# Nanobody substitutions at a modelled interface with PemK

The target was the growth inhibitor PemK from an unclassified Devosia, possibly represented here by a single domain. The site comprised several strands and adjoining loops, which the starting nanobody met with CDR2, CDR3 and part of its framework.

Target sequence: MKRGDIVTTAMQGDYGKPRPALIVQSDTFGETDSVMLLLITSTLERASLLRVDMAPSAANGLRKPSQVQIDRLMTTRRERIGPVVGTAGEQVMTEIDRQLLSFLSLEL

Starting nanobody: QVQLVETGGGLVQAGGSLRLSCAASGSTFSTYDMGWFRQAPGKEREFVATITSSGDVTYYADSVKGRFTISRDNGKNMVYLQMHSLKPEDTAIYYCAAYVADDGDFGTDFDYWGQGTQVTVSS

Co-folded model of the target and the binder:
């Protein structure tokens, strides 16, 4: 798996179903026991600095209109990460980078 | 259970307008997020537009932004797709779909689909 991959994760959700998540950990740290990711939801809210829209497509593997939740940054053990179902693509990852920098107060 | 029926498809010249309607019957239409998808011959079904159950959030595929408007009337159990500036590339069967949003329903399709209505845009 790589940064920008969309995966399933075995986290507690509605009825215990796997949740979609976006890998945001740098590929240079591929040997860690846990991986950093952002959660994805189909519960849509107005566009904001905390949400990045994703239309469902064959490339990203999503089946519903979804949003990446900038404020739901989490770590998960690698064994809890399911299959890679697609990729977010360069345009989405550029926007993710912008919003994470702002959210974490790293932008100058 | 919800049954969805699309109407309003037809033949239109490029640059023209068309309004699709989706009538819902059955239970609790107002609890569903609604969407429009389309499928051209030989292509995979693609997302067009979505509207939340309350109607307060809409989202559009880039290929239709500024030309298409999704709306809903929860009092009449209707969803609409107003299409303007139609192009031959918009030719497809258009499907209405319904789902309940959640955090944990990864990878599943919409809960309910209509039978589709044909839109043909001639050059």
């Amino acid at each position: 798996m790589k940064r920008g991959d969309i995966v399933t994760t075995a986290m507690q959700g509605d009825y215990g179903k796997p949740r979609p998540a976006l890998i945001v950990q740098s590929d240079t740290f591929g040997e860690t026991d846990s991986v950093m990711l952002l959660l994805i939801t189909s519960t849509l809210e107005r566009a904001s600095l905390l949400r990045v829209d994703m239309a469902p497509s064959a490339a990203n593997g999503l089946r519903k209109p979804s949003q990446v939740q900038i404020d739901r940054l989490m770590t998960t053990r690698r064994e809890r990460i399911g299959p890679v179902v697609g990729t977010a693509g360069e345009q989405v990852m550029t926007e993710i980078d912008r919003q994470l920098l702002s959210f974490l107060s790293l932008e100058l | 259970q919800v049954q969805l029926v699309e109407t309003g498809g037809g033949l239109v010249q490029a640059g023209g307008s068309l309004r699709l309607s989706c009538a819902a019957s059955g239970s609790t239409f107002s609890t569903y997020d609604m969407g429009w998808f389309r499928q051209a011959p030989g292509k995979e079904r693609e997302f067009v537009a979505t509207i939340t159950s309350s109607g307060d959030v809409t989202y559009y595929a880039d290929s239709v932004k500024g030309r298409f408007t999704i709306s809903r009337d929860n009092g009449k159990n209707m969803v609409y797709l107003q299409m303007h500036s139609l192009k031959p590339e918009d030719t497809a069967i258009y499907y209405c779909a319904a789902y309940v949003a959640d955090d944990g329903d990864f990878g599943t399709d919409f809960d309910y689909w209509g039978q589709g209505t044909q839109v043909t845009v001639s050059s």

All structures and effects on binding were predicted computationally, not measured in the laboratory. Residues are numbered sequentially along each chain, rather than by an antibody convention. Substitutions were always in the nanobody, and each variant was compared with the parent sequence, the best design up to that point.

## CDR2 and CDR3 near target R46 and R63

Variant 1 combined D56->Y and G107->F. In CDR2, D56 had grazed target R46, while in CDR3 the backbone of G107 had hydrogen-bonded to target R63. The pair was predicted to impair binding and was discarded. No reliable pose emerged, so neither ring could be assigned contacts or individual blame.

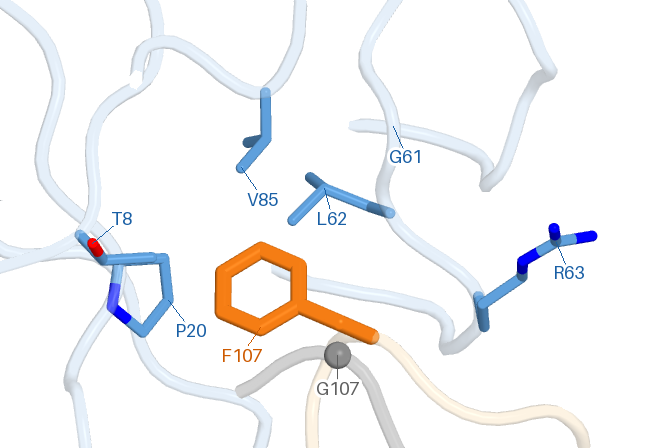
G107->F near target G61, L62 and R63, with the old side chain gray, the new one orange and target residues blue. Throughout, dashed lines are the polar contacts of just the one model drawn; the text counts only contacts that most of the models share.

Variant 2 carried Y59->Q, V100->R and G107->N. Y59 had lain against target D53, M54 and A55, hydrogen-bonding to the A55 backbone; V100 had skimmed target K64, and G107 had bonded to R63. The modelled interaction got stronger, and this became the parent sequence. Q59 packed against target D53 and P65 and bonded to the S66 backbone, R100 made a backbone hydrogen bond to K64, and N107 only brushed R63. Nanobody T52 also reached target L44. The new bonds may have helped, but no substitution was isolated.

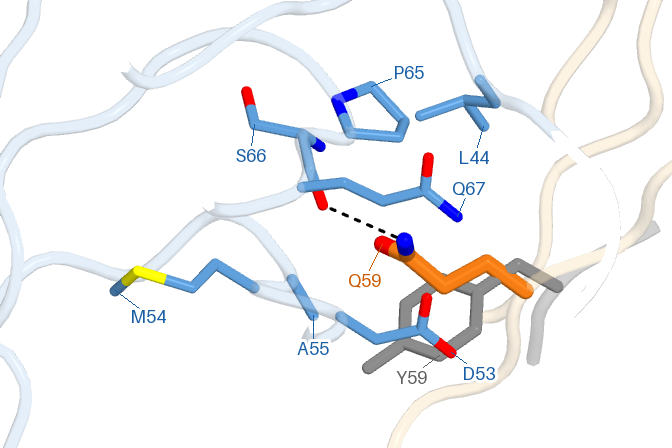
Y59->Q among target D53, M54, A55, P65 and S66.

Variant 3 introduced T52->E, Y99->I and D109->N. T52 had rested on target L44, Y99 on P65, and D109 had formed a salt bridge with R63. The combination was computed to be strongly unfavorable and was dropped. The pose was uncertain, although placing a charge beside leucine, removing a ring and neutralizing a salt bridge were all plausible costs.

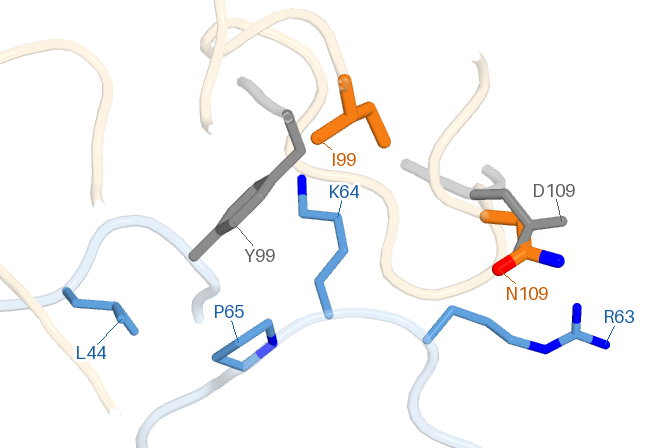
Y99->I and D109->N near target R63, K64 and P65.

## CDR2 along target L44 to R46

Variant 4 brought together D56->Y, V57->F and D109->E. D56 had been marginal to target R46, V57 had covered L44, E45 and R46, and D109 had paired with R63. These changes were predicted to destabilize the complex greatly and were not kept. Y56 packed on R46 and F57 retained the valine's partners, but E109 found no stable contact and nanobody Q59 lost its bond to target S66. Negative charge alone thus seemed insufficient at 109, perhaps because glutamate was too long.

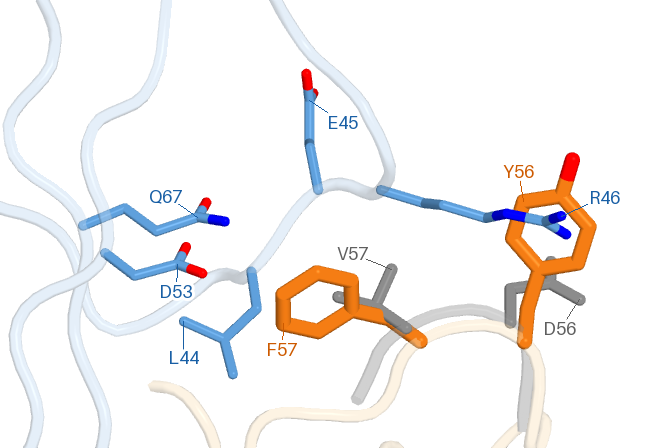
V57->F and D56->Y beside target L44, E45 and R46.

Variant 5 made two conservative substitutions, T52->S and D56->N, at residues that had packed on target L44 and grazed R46, respectively. The modelled interaction got weaker, and the parent sequence stood. N56 remained peripheral, whereas S52 had no consistent partner, suggesting that the threonine methyl group had supplied useful contact with the leucine.

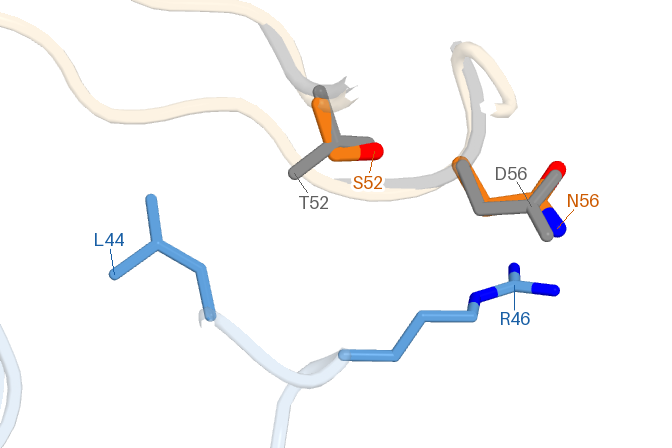
D56->N and T52->S near target L44 and R46.

## Contacts around target R63 to P65

Variant 6 consisted of R100->W, D103->Q and N107->E. R100 had bonded through its backbone to target K64, while D103 and N107 had lightly touched S42 and R63. The set was predicted to be highly deleterious and was rejected. W100 kept the backbone bond, Q103 only skimmed target R19, T41 and T43, and E107 made no lasting contact. Nanobody A101 left T43, possibly reflecting a shifted loop.

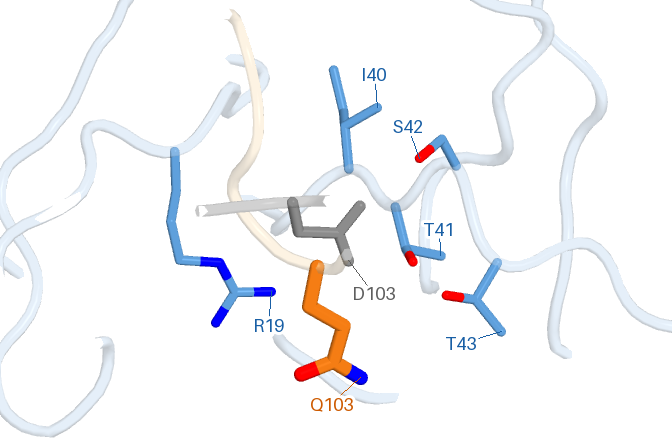
D103->Q near target R19, T41, S42 and T43.

Variant 7 contained D33->N, Q59->Y and F110->P. D33, in CDR1, had brushed target S42; Q59 had contacted D53, P65 and the S66 backbone; F110 had packed on K64 and P65. The result was predicted to be neutral, leaving the parent sequence in place. N33 stayed marginal, Y59 lay on D53 and A55, and P110 retained only K64. Nanobody N107 gained contacts with target G61 and L62, so gains and losses may have cancelled.

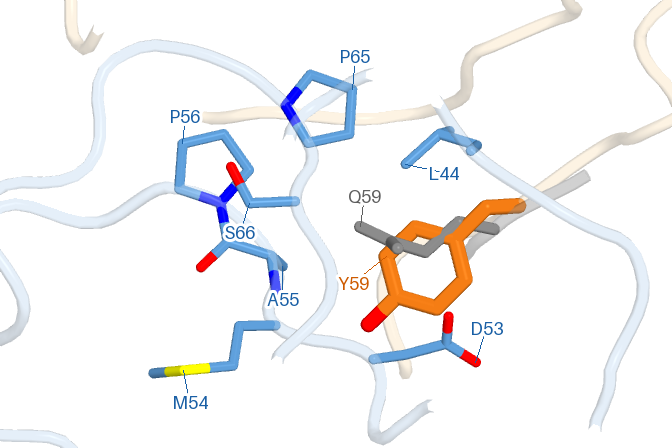
Q59->Y beside target D53, A55, P65 and S66.

Variant 8 tested D109->W alone, replacing the salt-bridge partner of target R63. It was predicted to impair binding and was set aside. The tryptophan did pack against R63, but contact with an aromatic ring apparently could not make up for the ion pair.

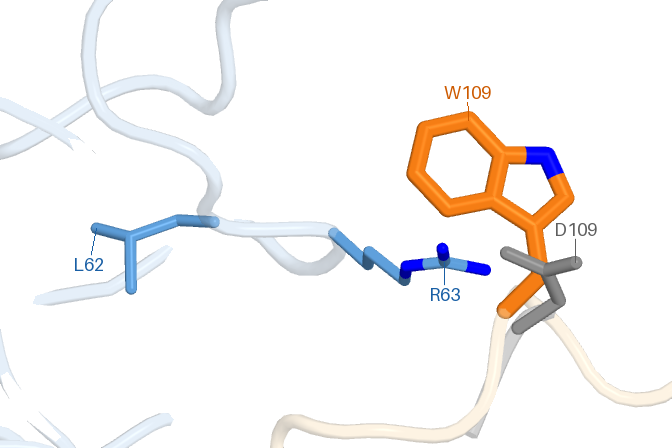
D109->W next to target L62 and R63.

Variant 9 removed two carboxylates through D102->A and D109->A. D102 had made a backbone hydrogen bond to target S42, and D109 the salt bridge to R63. The pair was computed to be unfavorable and was not retained. A102 preserved the backbone bond, whereas A109 lost steady contact. This again implicated the R63 bridge, although a contribution from position 102 could not be excluded.

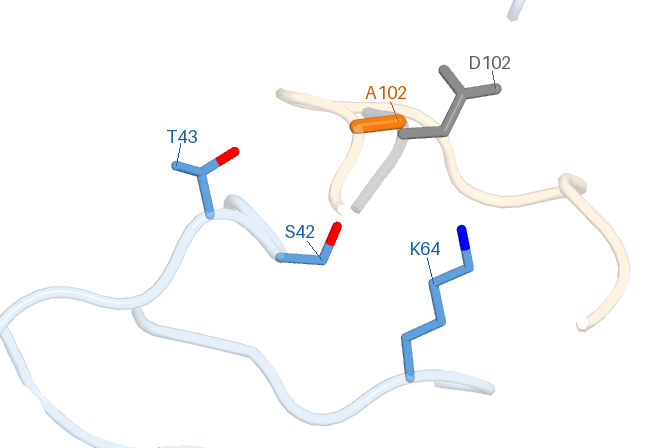
D102->A near target S42, T43 and K64.

Variant 10 paired T108->K with F110->S. T108 had hydrogen-bonded to target K64, and F110 had lain against K64 and P65. Together they were predicted to stabilize the complex, and both entered the parent sequence. K108 and S110 merely grazed R63 and K64, respectively. The gains lay elsewhere: nanobody F37 packed on target P56, Q59 bonded to D53, and D102 bonded to T41. The benefit was therefore probably indirect, perhaps arising from a resettled CDR3.

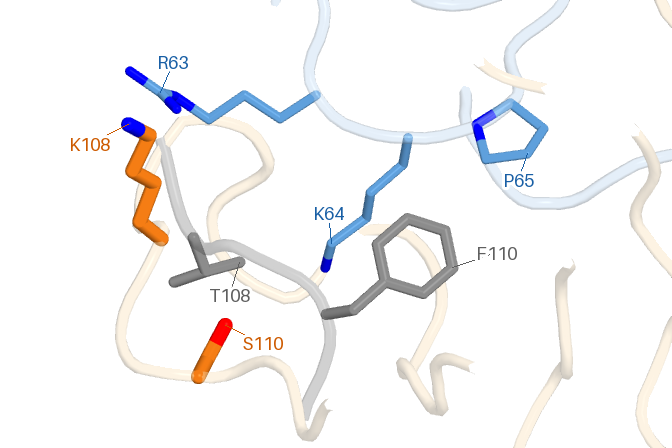
T108->K and F110->S beside target R63, K64 and P65.

## CDR3 between target T41 and K64

Variant 11 comprised Y99->F, R100->K and D103->P. All three old residues had engaged target K64: Y99 by packing that extended to P65, R100 by a backbone bond, and D103 by a salt bridge. The modelled interaction got much weaker, and none was kept. F99 contacted only K64, K100 retained the backbone bond, and P103 brushed R19, T41 and T43. Neighboring D102 lost its bonds to T41 and the S42 backbone. Proline may have distorted the loop as well as removing a charge.

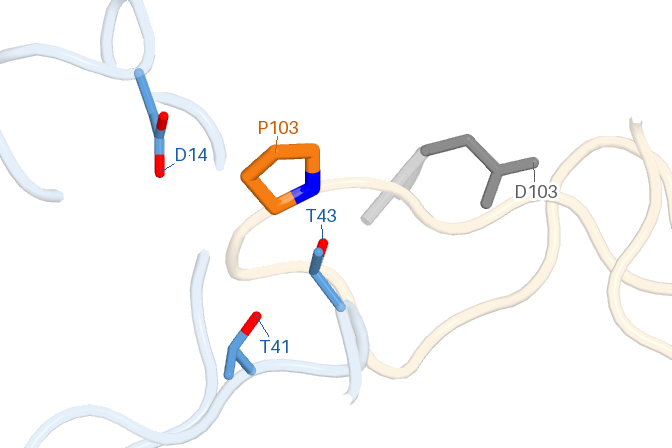
D103->P near target D14, T41 and T43, with the old binder superimposed on the new pose.

Variant 12 reversed a single charge with D102->K. The aspartate had sat in a hydrogen-bond network with target T41, S42 and T43. The substitution was predicted to be deleterious and was discarded. Only the backbone bond to S42 survived, and nanobody D103 switched its salt bridge from target K64 to R19. A short carboxylate can accept bonds from hydroxyl and backbone amide groups, a role that lysine presumably could not fill.

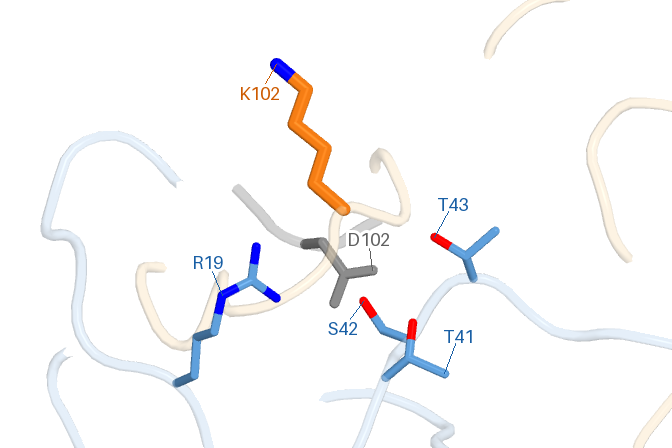
D102->K beside target R19, T41, S42 and T43.

Variant 13 isolated R100->W, at a residue that had contacted target K64 through its backbone. Binding was predicted to be impaired, so arginine remained. The backbone bond persisted, but nanobody A101 lost target T43 and D102 lost T41, despite gaining a salt bridge to K17. The side chain at 100 seemed to matter through its influence on neighboring loop residues.

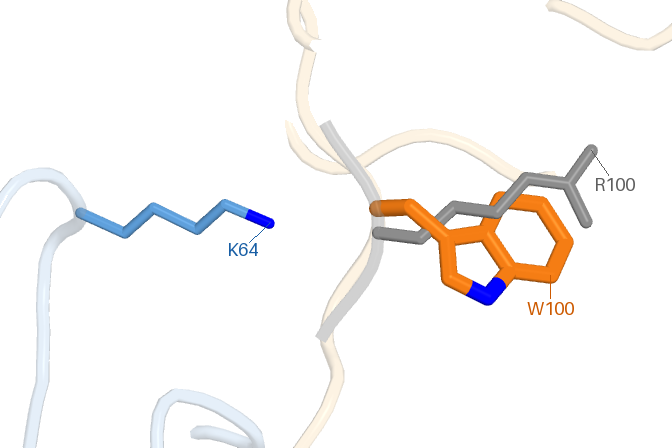
R100->W next to target K64.

Variant 14 combined R100->E, D105->F and K108->D. R100 had backbone-bonded to target K64, D105 had formed a salt bridge with it, and K108 had skimmed R63. The combination was computed to be unfavorable and was dropped. E100 and D108 behaved much like their predecessors, while F105 traded the bridge for packing on K17 and R19. Nanobody Y99 lost K64 and D102 again lost T41, so added acidity at 100 and 108 evidently did not offset these changes.

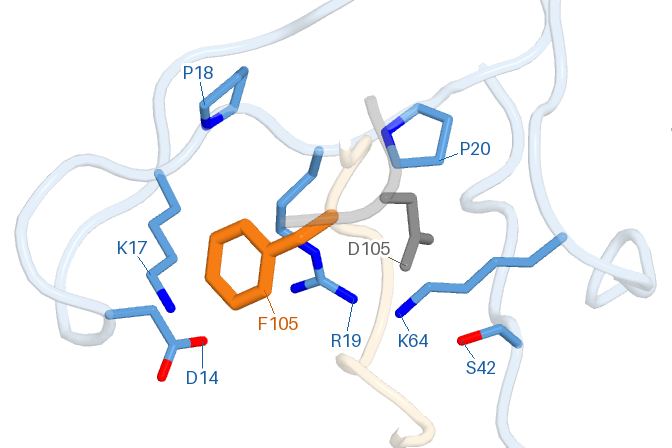
D105->F among target K17, R19, P20 and K64.

## The CDR2 face and the adjoining CDR3 contacts

Variant 15 carried T50->Y and T52->S, replacing threonines that had packed on target P65 and L44, respectively. It was predicted to destabilize the complex severely and was rejected. Y50 reached both L44 and P65, but S52 again lacked a steady partner. Nanobody V57, Q59 and A101 lost packing on target E45, D53 and T43, suggesting that the larger ring had pushed the surfaces apart.

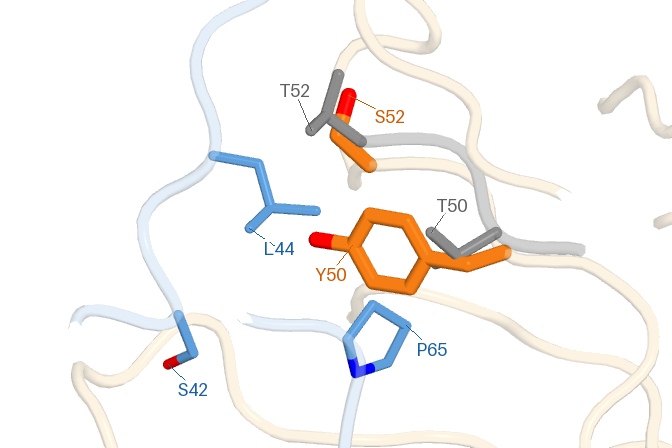
T50->Y and T52->S near target S42, L44 and P65.

Variant 16 made the single substitution D105->N, at a residue salt-bridged to target K64. It was predicted to leave binding essentially unchanged and was not adopted. N105 packed on P20 and L62 and hydrogen-bonded to S66 and the R63 backbone, while nanobody D102 lost some contact with T41 and S42. The new polar contacts appeared to compensate for the missing charge.

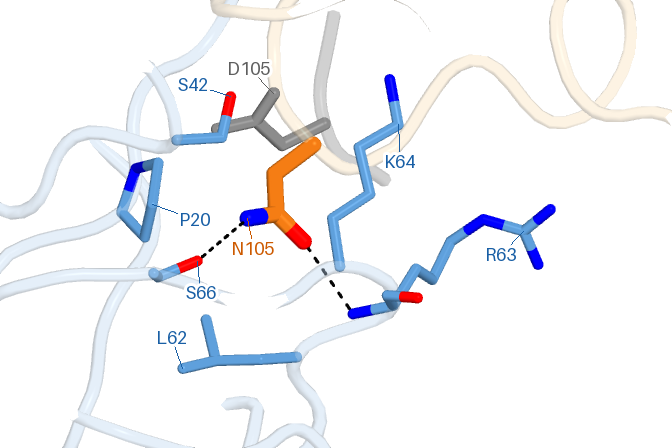
D105->N among target P20, L62, R63, K64 and S66.

Variant 17 introduced Q59->Y on its own. Q59 had packed on target D53 and hydrogen-bonded to it and to the S66 backbone. The return to tyrosine was predicted to be beneficial and joined the parent sequence. Y59 spread across D53, M54 and A55; nanobody D102 gained a salt bridge to target R19, and F106 gained packing on P18. Broad ring contact apparently outweighed the glutamine's bonds here, suggesting that variant 2 had owed its predicted gain to its CDR3 substitutions.

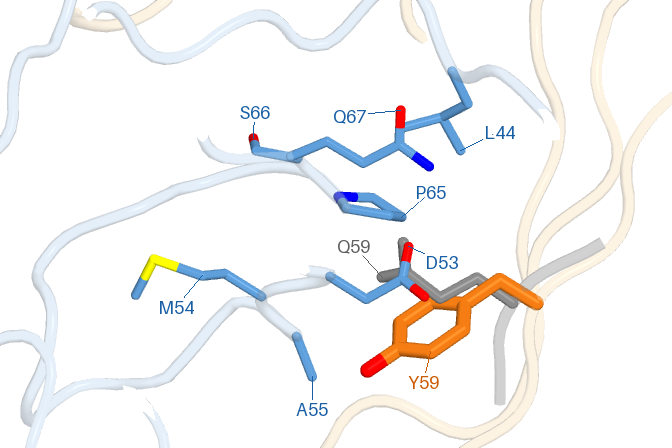
Q59->Y alongside target D53, M54, A55 and S66.

Variant 18 paired D33->E with T52->N. D33 had grazed target S42, and T52 had rested on L44. The modelled interaction got weaker, and neither was retained. E33 reached S42, T43 and L44 only lightly, and N52 was left with glancing contact to L44. As with serine, a more polar side chain at 52 seemed a poorer match for the leucine.

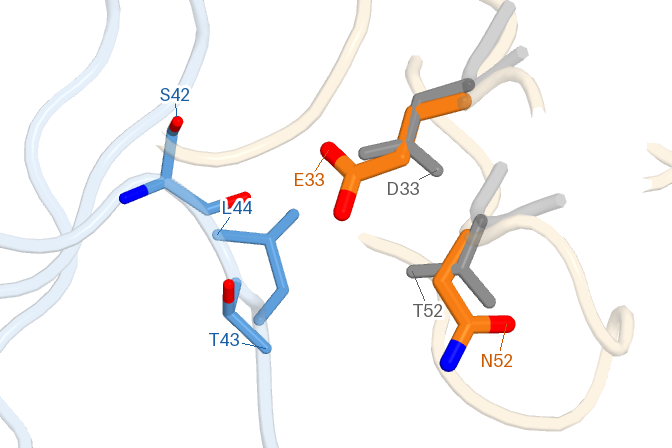
D33->E and T52->N near target S42, T43 and L44.

## The resulting interface

Variant 17 was the best design overall, with a confidently modelled interface and much stronger predicted binding than the starting nanobody. It differed from that sequence by V100->R, G107->N, T108->K and F110->S.

Final nanobody: QVQLVETGGGLVQAGGSLRLSCAASGSTFSTYDMGWFRQAPGKEREFVATITSSGDVTYYADSVKGRFTISRDNGKNMVYLQMHSLKPEDTAIYYCAAYRADDGDFNKDSDYWGQGTQVTVSS

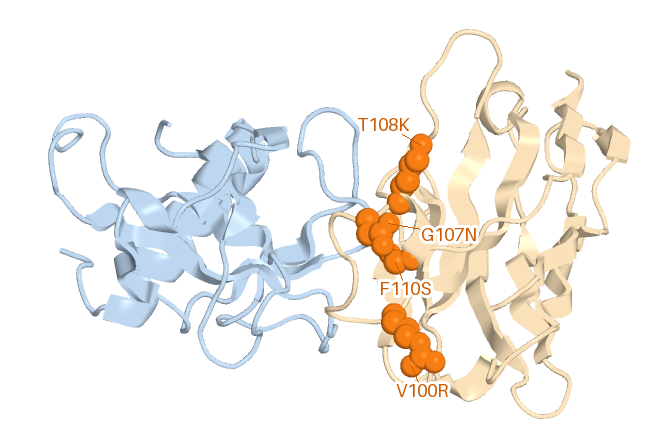
The whole final complex, with the target pale blue, the binder pale orange and side chains that differ from the start shown as orange spheres.

The predictions favored an acidic CDR3 against this basic site, above all aspartate at 102, which bonded to target T41, S42 and T43 and paired with R19. Nanobody D103 bridged to target K17 and D105 to R19 and K64, although asparagine was tolerated at 105. Aspartate was preferred at 109 when tested, but D111 supplied the bridge to R63 in the final model. Arginine was favored over tryptophan at 100, and K108 with S110 was favored as a pair.

For packing, the models favored tyrosine at 59 over target D53 to A55, and compact threonines at 50 and 52 against P65 and L44, though the threonines were only replaced in combinations. Nanobody V57 lay on L44 and E45, and Y99 on K64 and P65. F37 and F47 covered target P56, and F106 occupied the surface around T8, P20 and V85, but these three phenylalanines were never varied. The predictions argued against a positive charge at 102, bulky rings at 100 or 109, and, more tentatively, proline at 103, added bulk at 50, 56 or 57, and more polar residues at 52.